An antibody Fv against serine/threonine/tyrosine-interacting-like protein 1

The starting design is an antibody Fv set against a helical face of serine/threonine/tyrosine-interacting-like protein 1 (isoform X6, from Catarrhini).

Target sequence: MTMMIQTLIVLAKELDAFQPYPIEIVPGEVFLGNFGQACDPKIQKDLKIKAHVNVSMDTGPFFAGDADKLLHIRIEDSPEAQILPFLRHMCHFIEIHLHLGSVVLIFSTQGISRSCAAVIAYLMHCNEQTLQRSWAYVKKCKNNMCPNRGLVSQLLEWEKTILGDSITDIMDPLY

Starting Fv: VH: EVQLVESGGGLVQPGGSLRLSCAASGFTIEYYKMDWVRQAPGKGLEWVADVYVDVGISIYNQRFKGRFTLSVDRSKNTLYLQMNSLRAEDTAVYYCARPLFMGLTLAYWGQGTLVTVSS VL: DIQMTQSPSSLSASVGDRVTITCKASQDIRNRLAWYQQKPGKAPKLLIYSANKLQTGVPSRFSGSGSGTDFTLTISSLQPEDFATYYCQQTRLYPLTFGQGTKVEIK

This is the structural model for those sequences.
């Protein structure tokens, strides 16, 4: 168990290192990547990325160049990290920039855990979809994605927020 | 229960100013997108502006050329629309609206408040 | 700005009729389209979001279809309470424009 799982984690990280460009998740709108890609001027120019969601502890110069177009969710890739409190704000940030016609890059250090969880959470919001369906879609786009177990459990809570929001809105006039 | 109550409409002369209020209850305004939509008498709906209160960014329909400004009083759970340099064509019912959960489409609407701009 | 054009501007129909309203966007809006119903003196009511998803509490005789630039609202069997004006709205790009409306009247 431990050796095989550790080998798979290492391979997932190495495969991601061979991916030169961010992955297109929402055509012409949302991309998924890593810190190196977020800092690469050629990639930023080629994809016309204008807004960034950084889901990591990494800091440094980014191609965006405008602090108003960066959302920094400072969490480590650990089961104890708390992403859930930021998900509403993140979805609002992404929506604003997409409505302005901007391309958004969501990234983390290696682009396999925290950023994948963030992308899944965004897709659940914008498509009003289950975790299972959004996960399957992102896995198809990026087969080496691997959110840690704490992030997965918080995505389950996010699912209740998205799909269970009808509880707080059960006072819809038709009922 | 989600409720939105607009107020502050009335008769104003061209060039004048008016501030509309949207008092929200049943939810915390900070965590939602809030919109103003207007409707001139006998006409269709026109989107005016929105704000994501938690992000602190307001976007305006450029047709109004900076004459309208959104503001929020979080302690009163209230959204405001400041309208300046009013013109006759600004005569409309102004609705405050909120999306169902996460800011895509407008599920909750107030009753509207009428603004009449005439001499 | 994205122009939203509804057809027809008005129609007359009888109770039980199948009614179809179209909405055309001047550019691709994917599935980012909502439909609203408005009765005289009332605020709009959300019917359909994301082009084809029925809002909670809206009768199943309402349905939406389409993607890209061409969208349709269908009422499968018109009821007396469905006589109203219907609006589409695109939610892809600012400004979040509405169609001009379609008035459905009693024949």
């Amino acid at each position: 168990m431990t050796m095989m799982i550790q080998t798979l984690i290492v391979l997932a990280k190495e495969l991601d290192a061979f991916q030169p460009y961010p992955i297109e998740i929402v055509p012409g709108e949302v991309f998924l990547g890593n810190f190196g890609q977020a800092c690469d001027p050629k990639i930023q120019k080629d994809l016309k990325i204008k807004a960034h969601v950084n889901v990591s502890m990494d800091t440094g110069p980014f191609f965006a160049g405008d602090a108003d177009k960066l959302l920094h969710i400072r969490i480590e890739d650990s089961p104890e990290a708390q992403i859930l409190p930021f998900l509403r704000h993140m979805c609002h940030f992404i929506e604003i920039h997409l409505h302005l016609g901007s391309v958004v890059l969501i990234f983390s250090t290696q682009g396999i855990s925290r950023s994948c969880a963030a992308v899944i959470a965004y897709l659940m919001h914008c498509n009003e979809q289950t975790l299972q369906r959004s996960w399957a879609y992102v896995k198809k786009c990026k087969n080496n994605m691997c959110p840690n177990r704490g992030l997965v459990s918080q995505l389950l809570e996010w699912e209740k927020t998205i799909l269970g929001d009808s509880i707080t809105d059960i006072m819809d006039p038709l009922y | 229960e989600v409720q939105l109550v607009e107020s502050g409409g009335g008769l104003v002369q061209p060039g004048g100013s008016l501030r509309l209020s949207c008092a929200a209850s049943g939810f915390t305004i900070e965590y939602y997108k809030m919109d103003w939509v207007r409707q001139a008498p006998g006409k269709g709906l026109e989107w005016v502006a929105d704000v994501y209160v938690d992000v602190g960014i307001s976007i305006y329909n450029q047709r109004f050329k900076g004459r309208f400004t959104l503001s929020v009083d979080r302690s009163k759970n209230t959204l405001y629309l400041q309208m300046n340099s009013l013109r006759a064509e600004d005569t409309a019912v102004y609705y405050c609206a909120r999306p169902l959960f996460m800011g895509l489409t407008l599920a909750y609407w107030g009753q509207g408040t009428l603004v009449t701009v005439s001499s | 700005d994205i122009q939203m054009t509804q057809s027809p501007s008005s129609l007359s129909a009888s109770v039980g009729d199948r009614v179809t309203i179209t909405c055309k966007a001047s550019q691709d809006i994917r599935n980012r389209l909502a439909w609203y119903q408005q009765k005289p003196g009332k605020a709009p009511k959300l019917l359909i979001y994301s082009a084809n998803k029925l809002q909670t509490g809206v009768p199943s005789r309402f349905s939406g279809s389409g993607s890209g630039t061409d969208f349709t609202l269908t009422i499968s069997s018109l009821q007396p309470e469905d006589f109203a004006t219907y609006y589409c709205q695109q939610t892809r790009l600012y400004p979040l424009t509405f169609g001009q409306g379609t008035k459905v009247e009693i024949k």

Heavy- and light-chain residues carry the prefixes H: and L:, target residues carry none, and numbering is sequential along each chain. CDR-H2 lies along the helix bearing His92, Glu95 and Ile96, while CDR-H3 reaches His125 and Trp158. CDR-L3 meets His99 and Leu100, and three light-chain arginines pair with Glu29. All structures, and all gains, losses and ties described here, are computed rather than measured. Each round mutates the best design so far, called the template.

Round 1 introduces H:Y52L/H:F101M/L:R32K/L:Y49F, and predicted binding is greatly reduced. In the template, H:Tyr52 hydrogen-bonds to Glu95, H:Phe101 lies against Trp158, L:Arg32 pairs with Glu29, and L:Tyr49 hydrogen-bonds to Glu128. The variant cannot be placed reliably, so the loss cannot be traced to any one site.

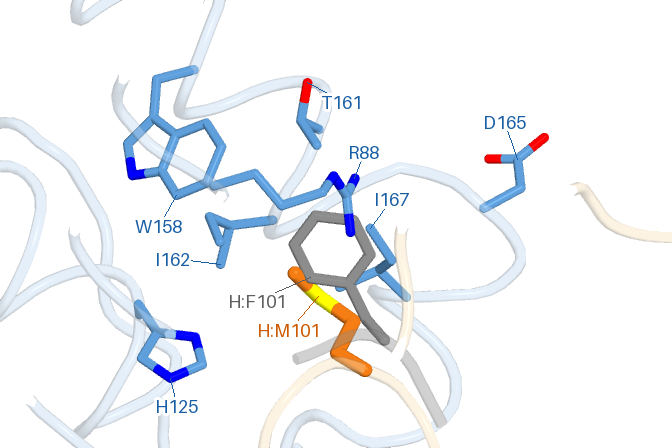
H:F101M near Arg88, Trp158 and Thr161, with the old side chain in gray, the new one in orange and target residues in blue. Here and below, any dashes link polar atoms that lie close in one sampled model; some don't hold up in repeat predictions, and the text doesn't count them.

In round 2, H:E30D/H:K33R/L:R92K/L:L96F is expected to enhance affinity greatly, and it becomes the template. L:Phe96 rests against His99, where the leucine made no lasting contact. L:Lys92 gives up the arginine's salt bridge to Glu29 but keeps the backbone hydrogen bond to His99. Neither heavy-chain position engages the target steadily. Aromatic packing on the histidine is a plausible source of the gain, although no variant isolates it.

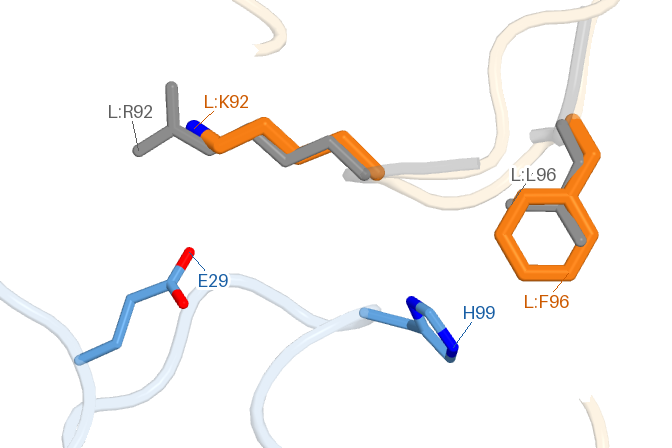
L:R92K and L:L96F with Glu29 and His99.

Round 3 tests H:I57W/L:Y49N; predicted binding is essentially unchanged, and the template stays. H:Trp57 extends the isoleucine's contact with Ile96 to Asp68, Phe93 and His97, while L:Asn49 loses the hydrogen bond to Glu128 and only grazes it. The target accommodates a large ring here, with no net benefit from the pair.

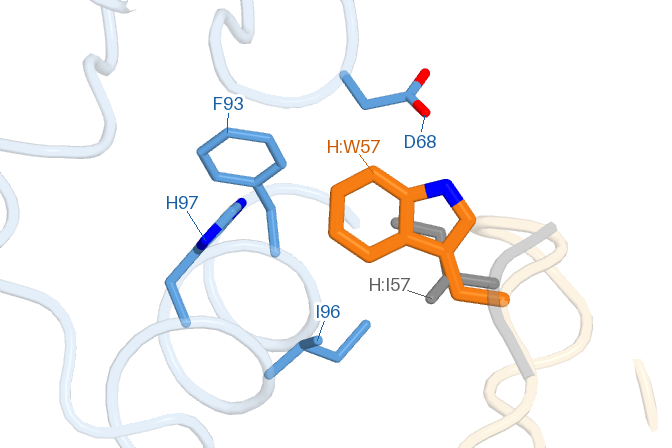
H:I57W with Asp68, Phe93, Ile96 and His97.

The round 4 variant, H:F101D/L:Y94H, is predicted to bind more weakly and is discarded. H:Phe101 sits against Trp158, Thr161 and Ile162, a largely nonpolar patch ill suited to a carboxylate, and the aspartate merely brushes Arg88. L:His94 keeps its contacts with His99 but leaves Leu100, and the L:Lys92 hydrogen bond disappears. Lost hydrophobic cover at either site could be responsible.

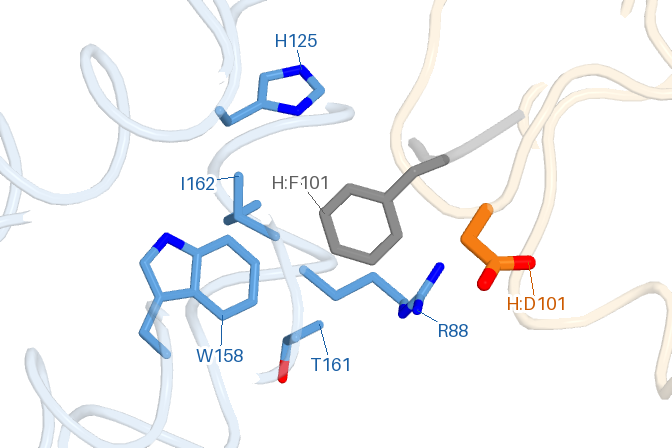
H:F101D with Arg88, Trp158, Thr161 and Ile162.

Round 5 combines L:Y49N/L:L93F, with little change in predicted affinity, and neither is kept. L:Phe93 lies on Gly101, whereas the leucine lay on His99. L:Asn49 again gives up the hydrogen bond to Glu128. Two neutral results with this asparagine suggest that the bond is dispensable.

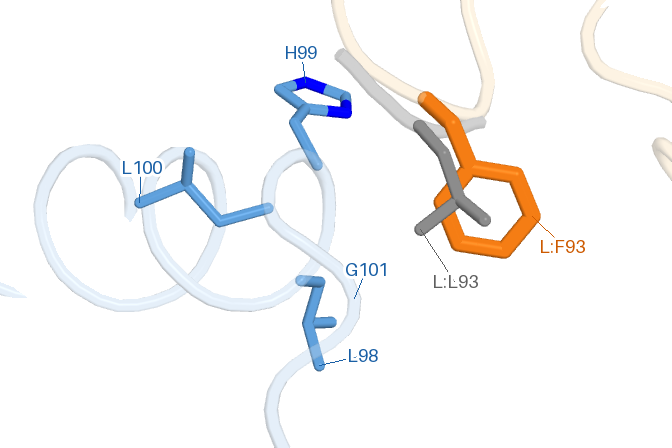
L:L93F beside His99, Leu100 and Gly101.

For H:Y52F/H:V55I/H:M102L/L:R30K in round 6, predicted binding is about the same, so the template stands. H:Phe52 still covers His92 and Ile96 without the hydroxyl that bonded to Glu95. H:Ile55 trades Ile96 for Phe93, H:Leu102 keeps the methionine's packing but not its backbone bond to His125, and L:Lys30 preserves the salt bridge to Glu29. Conserving ring, grease and charge appears sufficient here.

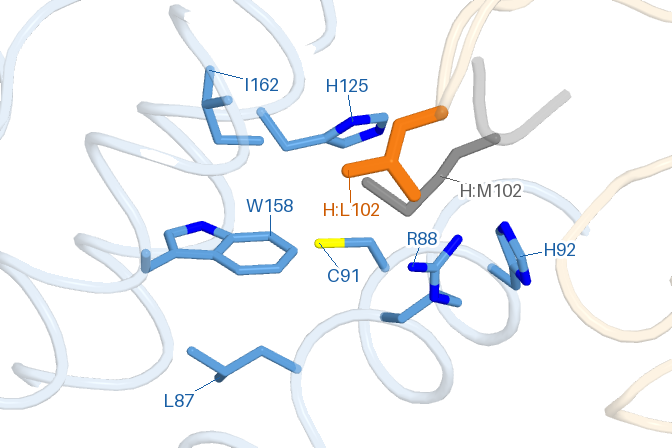
H:M102L with His92, His125 and Trp158.

Round 7 brings H:G103L/L:R30S/L:L93F/L:Y94L, which is computed to be strongly unfavorable and is dropped. No dependable pose emerges. Serine cannot replace the L:Arg30 salt bridge, leucine removes the L:Tyr94 ring from His99 and Leu100, and a side chain at H:Gly103 may strain the loop. L:L93F was tolerated earlier, so suspicion falls on the other three.

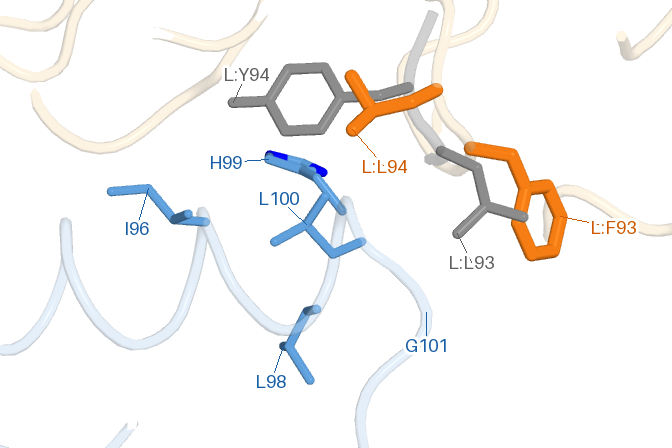
L:Y94L and L:L93F near His99, Leu100 and Gly101, overlaid on the template's pose.

With H:Y32F/H:Y52H/L:K53Y/L:T91L in round 8, predicted binding is weaker, and the template is retained. H:His52 stays on His92 and Ile96 but makes no bond to Glu95, and L:Tyr53 loses the lysine's bond to the Asn127 backbone. The other two positions have at most a glancing contact. Both bonds were also absent in the neutral round 6, so the smaller, more polar ring at H:52 is one alternative explanation.

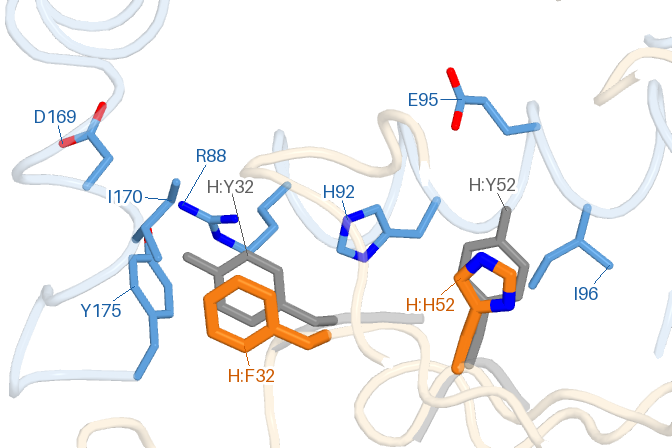
H:Y52H and H:Y32F with Arg88, His92, Glu95 and Ile96.

Round 9 pairs H:Y32F/L:Y94W, a combination expected to reduce affinity sharply, and it is set aside. H:Phe32 loses only a faint touch on His92. L:Trp94 keeps the tyrosine's contacts and adds Ile96, but H:Val55 comes off His92 and H:Ile59 off Leu100. The bulkier indole may displace neighboring CDR-H2, though a contribution from H:Y32F cannot be excluded.

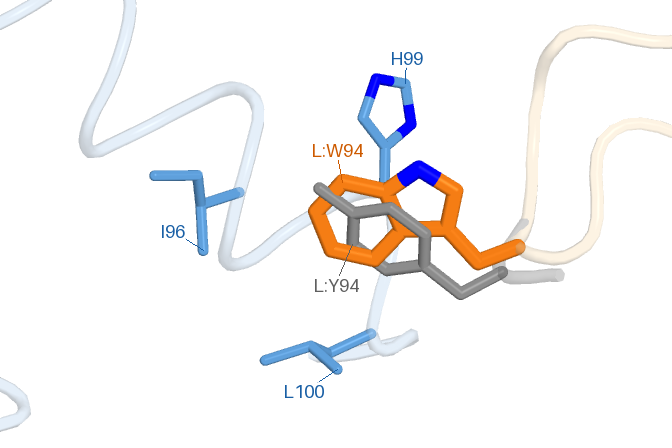
L:Y94W with Ile96, His99 and Leu100.

In round 10, H:Y52K/H:D54A is predicted to bind far more weakly and is not adopted. Both original residues hold His92, the tyrosine by packing and the aspartate by packing and a hydrogen bond. With no trustworthy pose for the variant, one can only infer that a flexible cation and a methyl group are poor substitutes for this pair.

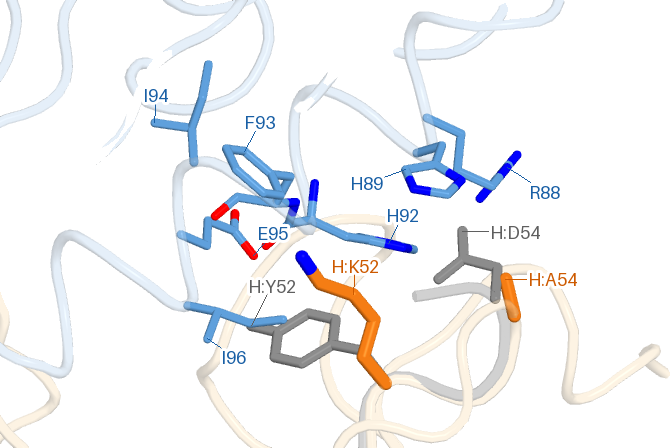
H:Y52K and H:D54A near His92, Glu95 and Ile96, overlaid on the template's pose.

Round 11 makes H:F101L/H:M102G, and predicted binding is improved; this variant is the new template. H:Leu101 sits on His125 and Ile162, leaving Trp158 and Thr161. H:Gly102 gives up the methionine's packing and backbone bond, just skimming Glu95, His125 and Cys126. Light-chain bonds to Asn127 and Glu128 also vanish. These contacts do not explain the gain, though a slimmer, more flexible loop may seat more easily.

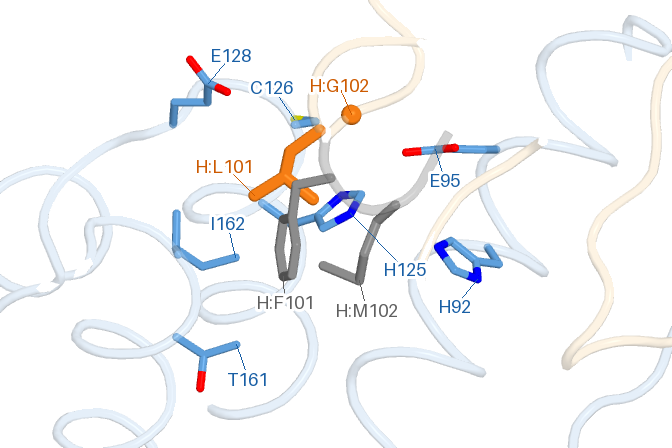
H:F101L and H:M102G with Glu95, His125, Cys126 and Ile162.

The mutations of round 12, H:Y32E/H:L100E/H:L104Y/L:R30E, are together computed to be unfavorable and are not carried forward. L:Glu30 puts a negative charge beside Glu29 in place of a salt bridge, and the L:Lys92 bond to His99 is lost. H:Tyr104 gains packing on Glu95, while the heavy-chain glutamates make little or no contact. Repulsion at Glu29 is a likely contributor.

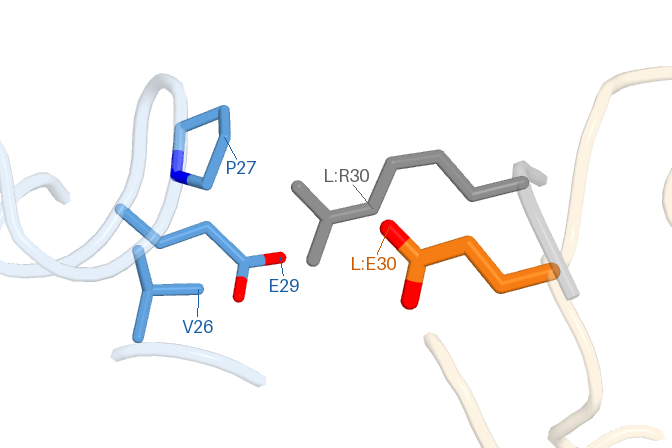
L:R30E with Val26, Pro27 and Glu29.

Round 13 tries H:V55L/H:L100R, which leaves predicted binding about level and the template in place. H:Arg100 forms a salt bridge to Glu128 from a previously idle position, while H:Leu55 keeps His89 and His92 but loses Ile96. The effects may cancel, or an exposed ion pair may be worth little.

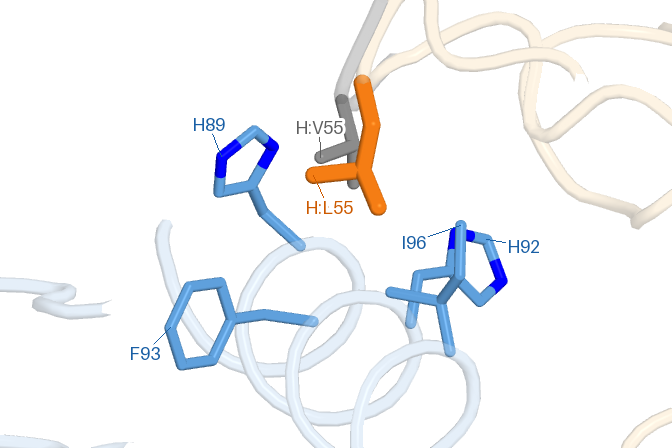
H:V55L with His89, His92, Phe93 and Ile96.

For round 14, H:R33S/H:Y52F/H:D54Y/H:G102T, predicted binding is much weaker, and the variant is abandoned. H:Tyr54 lies on His89, forfeiting the aspartate's hold on His92. H:Val55 leaves His92 and Ile96, and H:Leu101 leaves Ile162. H:Thr102 gains contacts with His125 and Glu128, while H:Ser33 loses a slight touch on His99. Since H:Y52F was tolerated in round 6, losing H:Asp54 is a reasonable suspect.

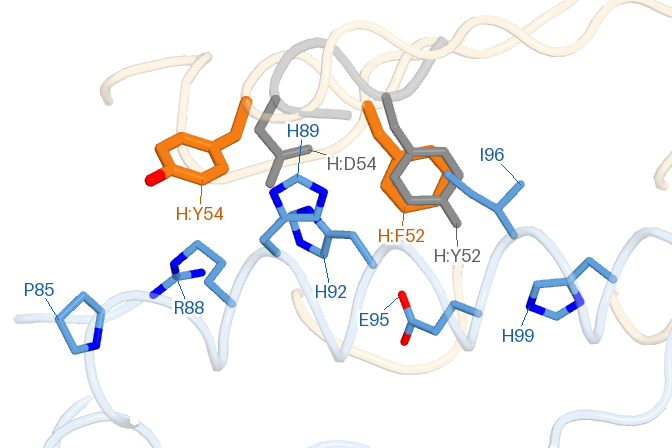
H:Y52F and H:D54Y with His89, His92, Glu95 and Ile96.

Round 15 introduces H:Y31D/H:I57V with no appreciable effect on predicted affinity, and the template remains. H:Asp31 adds a salt bridge to Arg88 while keeping the backbone bond to His92, and H:Val57 still reaches Ile96. The cost of stripping water from the charges may offset their attraction.

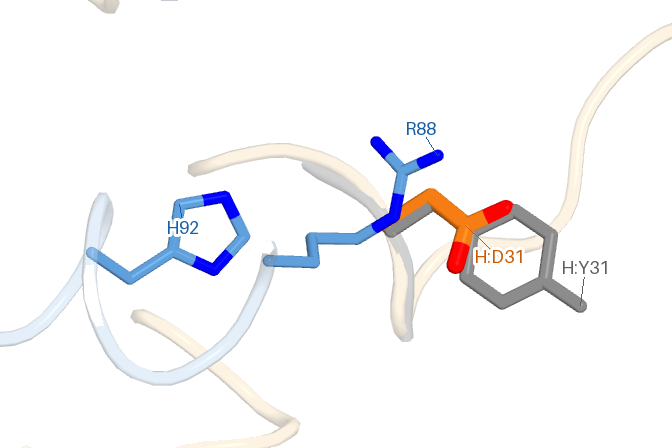
H:Y31D with Arg88 and His92.

In round 16, H:V55L/L:K53R likewise leaves predicted binding unchanged and is not kept. H:Leu55 again loses Ile96, and L:Arg53 reaches the Asn127 backbone, which the lysine no longer contacts. This peripheral bond brings no evident net advantage.

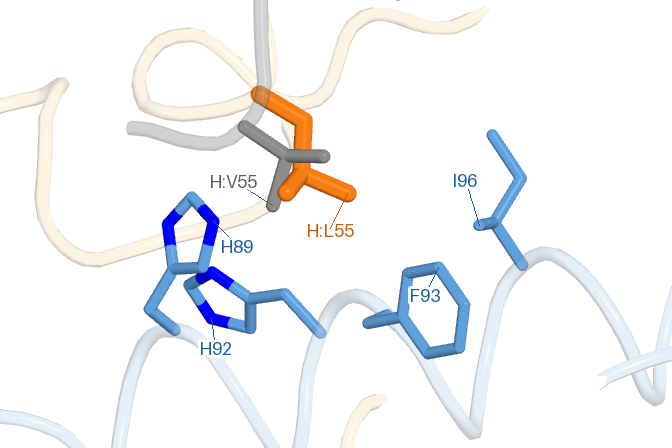
H:V55L beside His89, His92, Phe93 and Ile96.

The best design is the round 11 template, carrying H:E30D/H:K33R/H:F101L/H:M102G/L:R92K/L:L96F. Its interface is modelled with confidence, and it is predicted to bind far more tightly than the starting Fv.

Final Fv: VH: EVQLVESGGGLVQPGGSLRLSCAASGFTIDYYRMDWVRQAPGKGLEWVADVYVDVGISIYNQRFKGRFTLSVDRSKNTLYLQMNSLRAEDTAVYYCARPLLGGLTLAYWGQGTLVTVSS VL: DIQMTQSPSSLSASVGDRVTITCKASQDIRNRLAWYQQKPGKAPKLLIYSANKLQTGVPSRFSGSGSGTDFTLTISSLQPEDFATYYCQQTKLYPFTFGQGTKVEIK

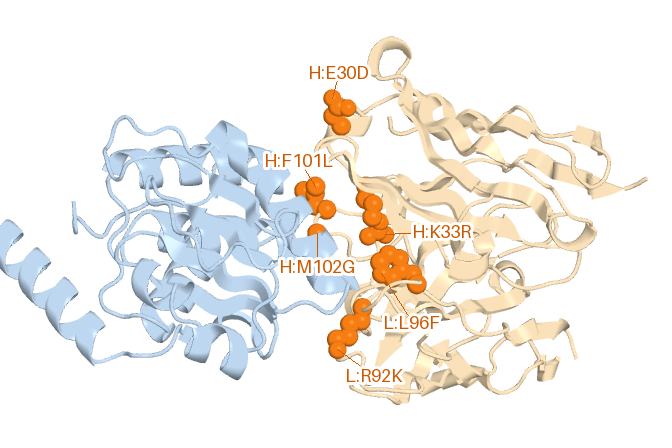
The final complex, with the target in pale blue, the Fv in pale orange and side chains that differ from the start as orange spheres.

The predictions favor a binder that grips the helix from His92 to Leu100, although every mutation was tested in combination and individual roles remain inferences. At His92 and Ile96 they favor tyrosine, or possibly phenylalanine, at H:52, aspartate at H:54 and an aliphatic residue at H:55, with latitude in size at H:57. At His99 and Leu100 they favor L:Tyr94 and L:Phe96. Glu29 is best met by a positive charge at L:30, with L:Arg32 alongside, and His125 and Ile162 by leucine at H:101 followed by glycine.

They argue against acidic residues at H:101 or L:30, and against replacing H:Asp54 or L:Tyr94, since every variant that does so has weaker predicted binding. Added polar contacts to Arg88, Asn127 or Glu128 bring no computed gain in the combinations tried.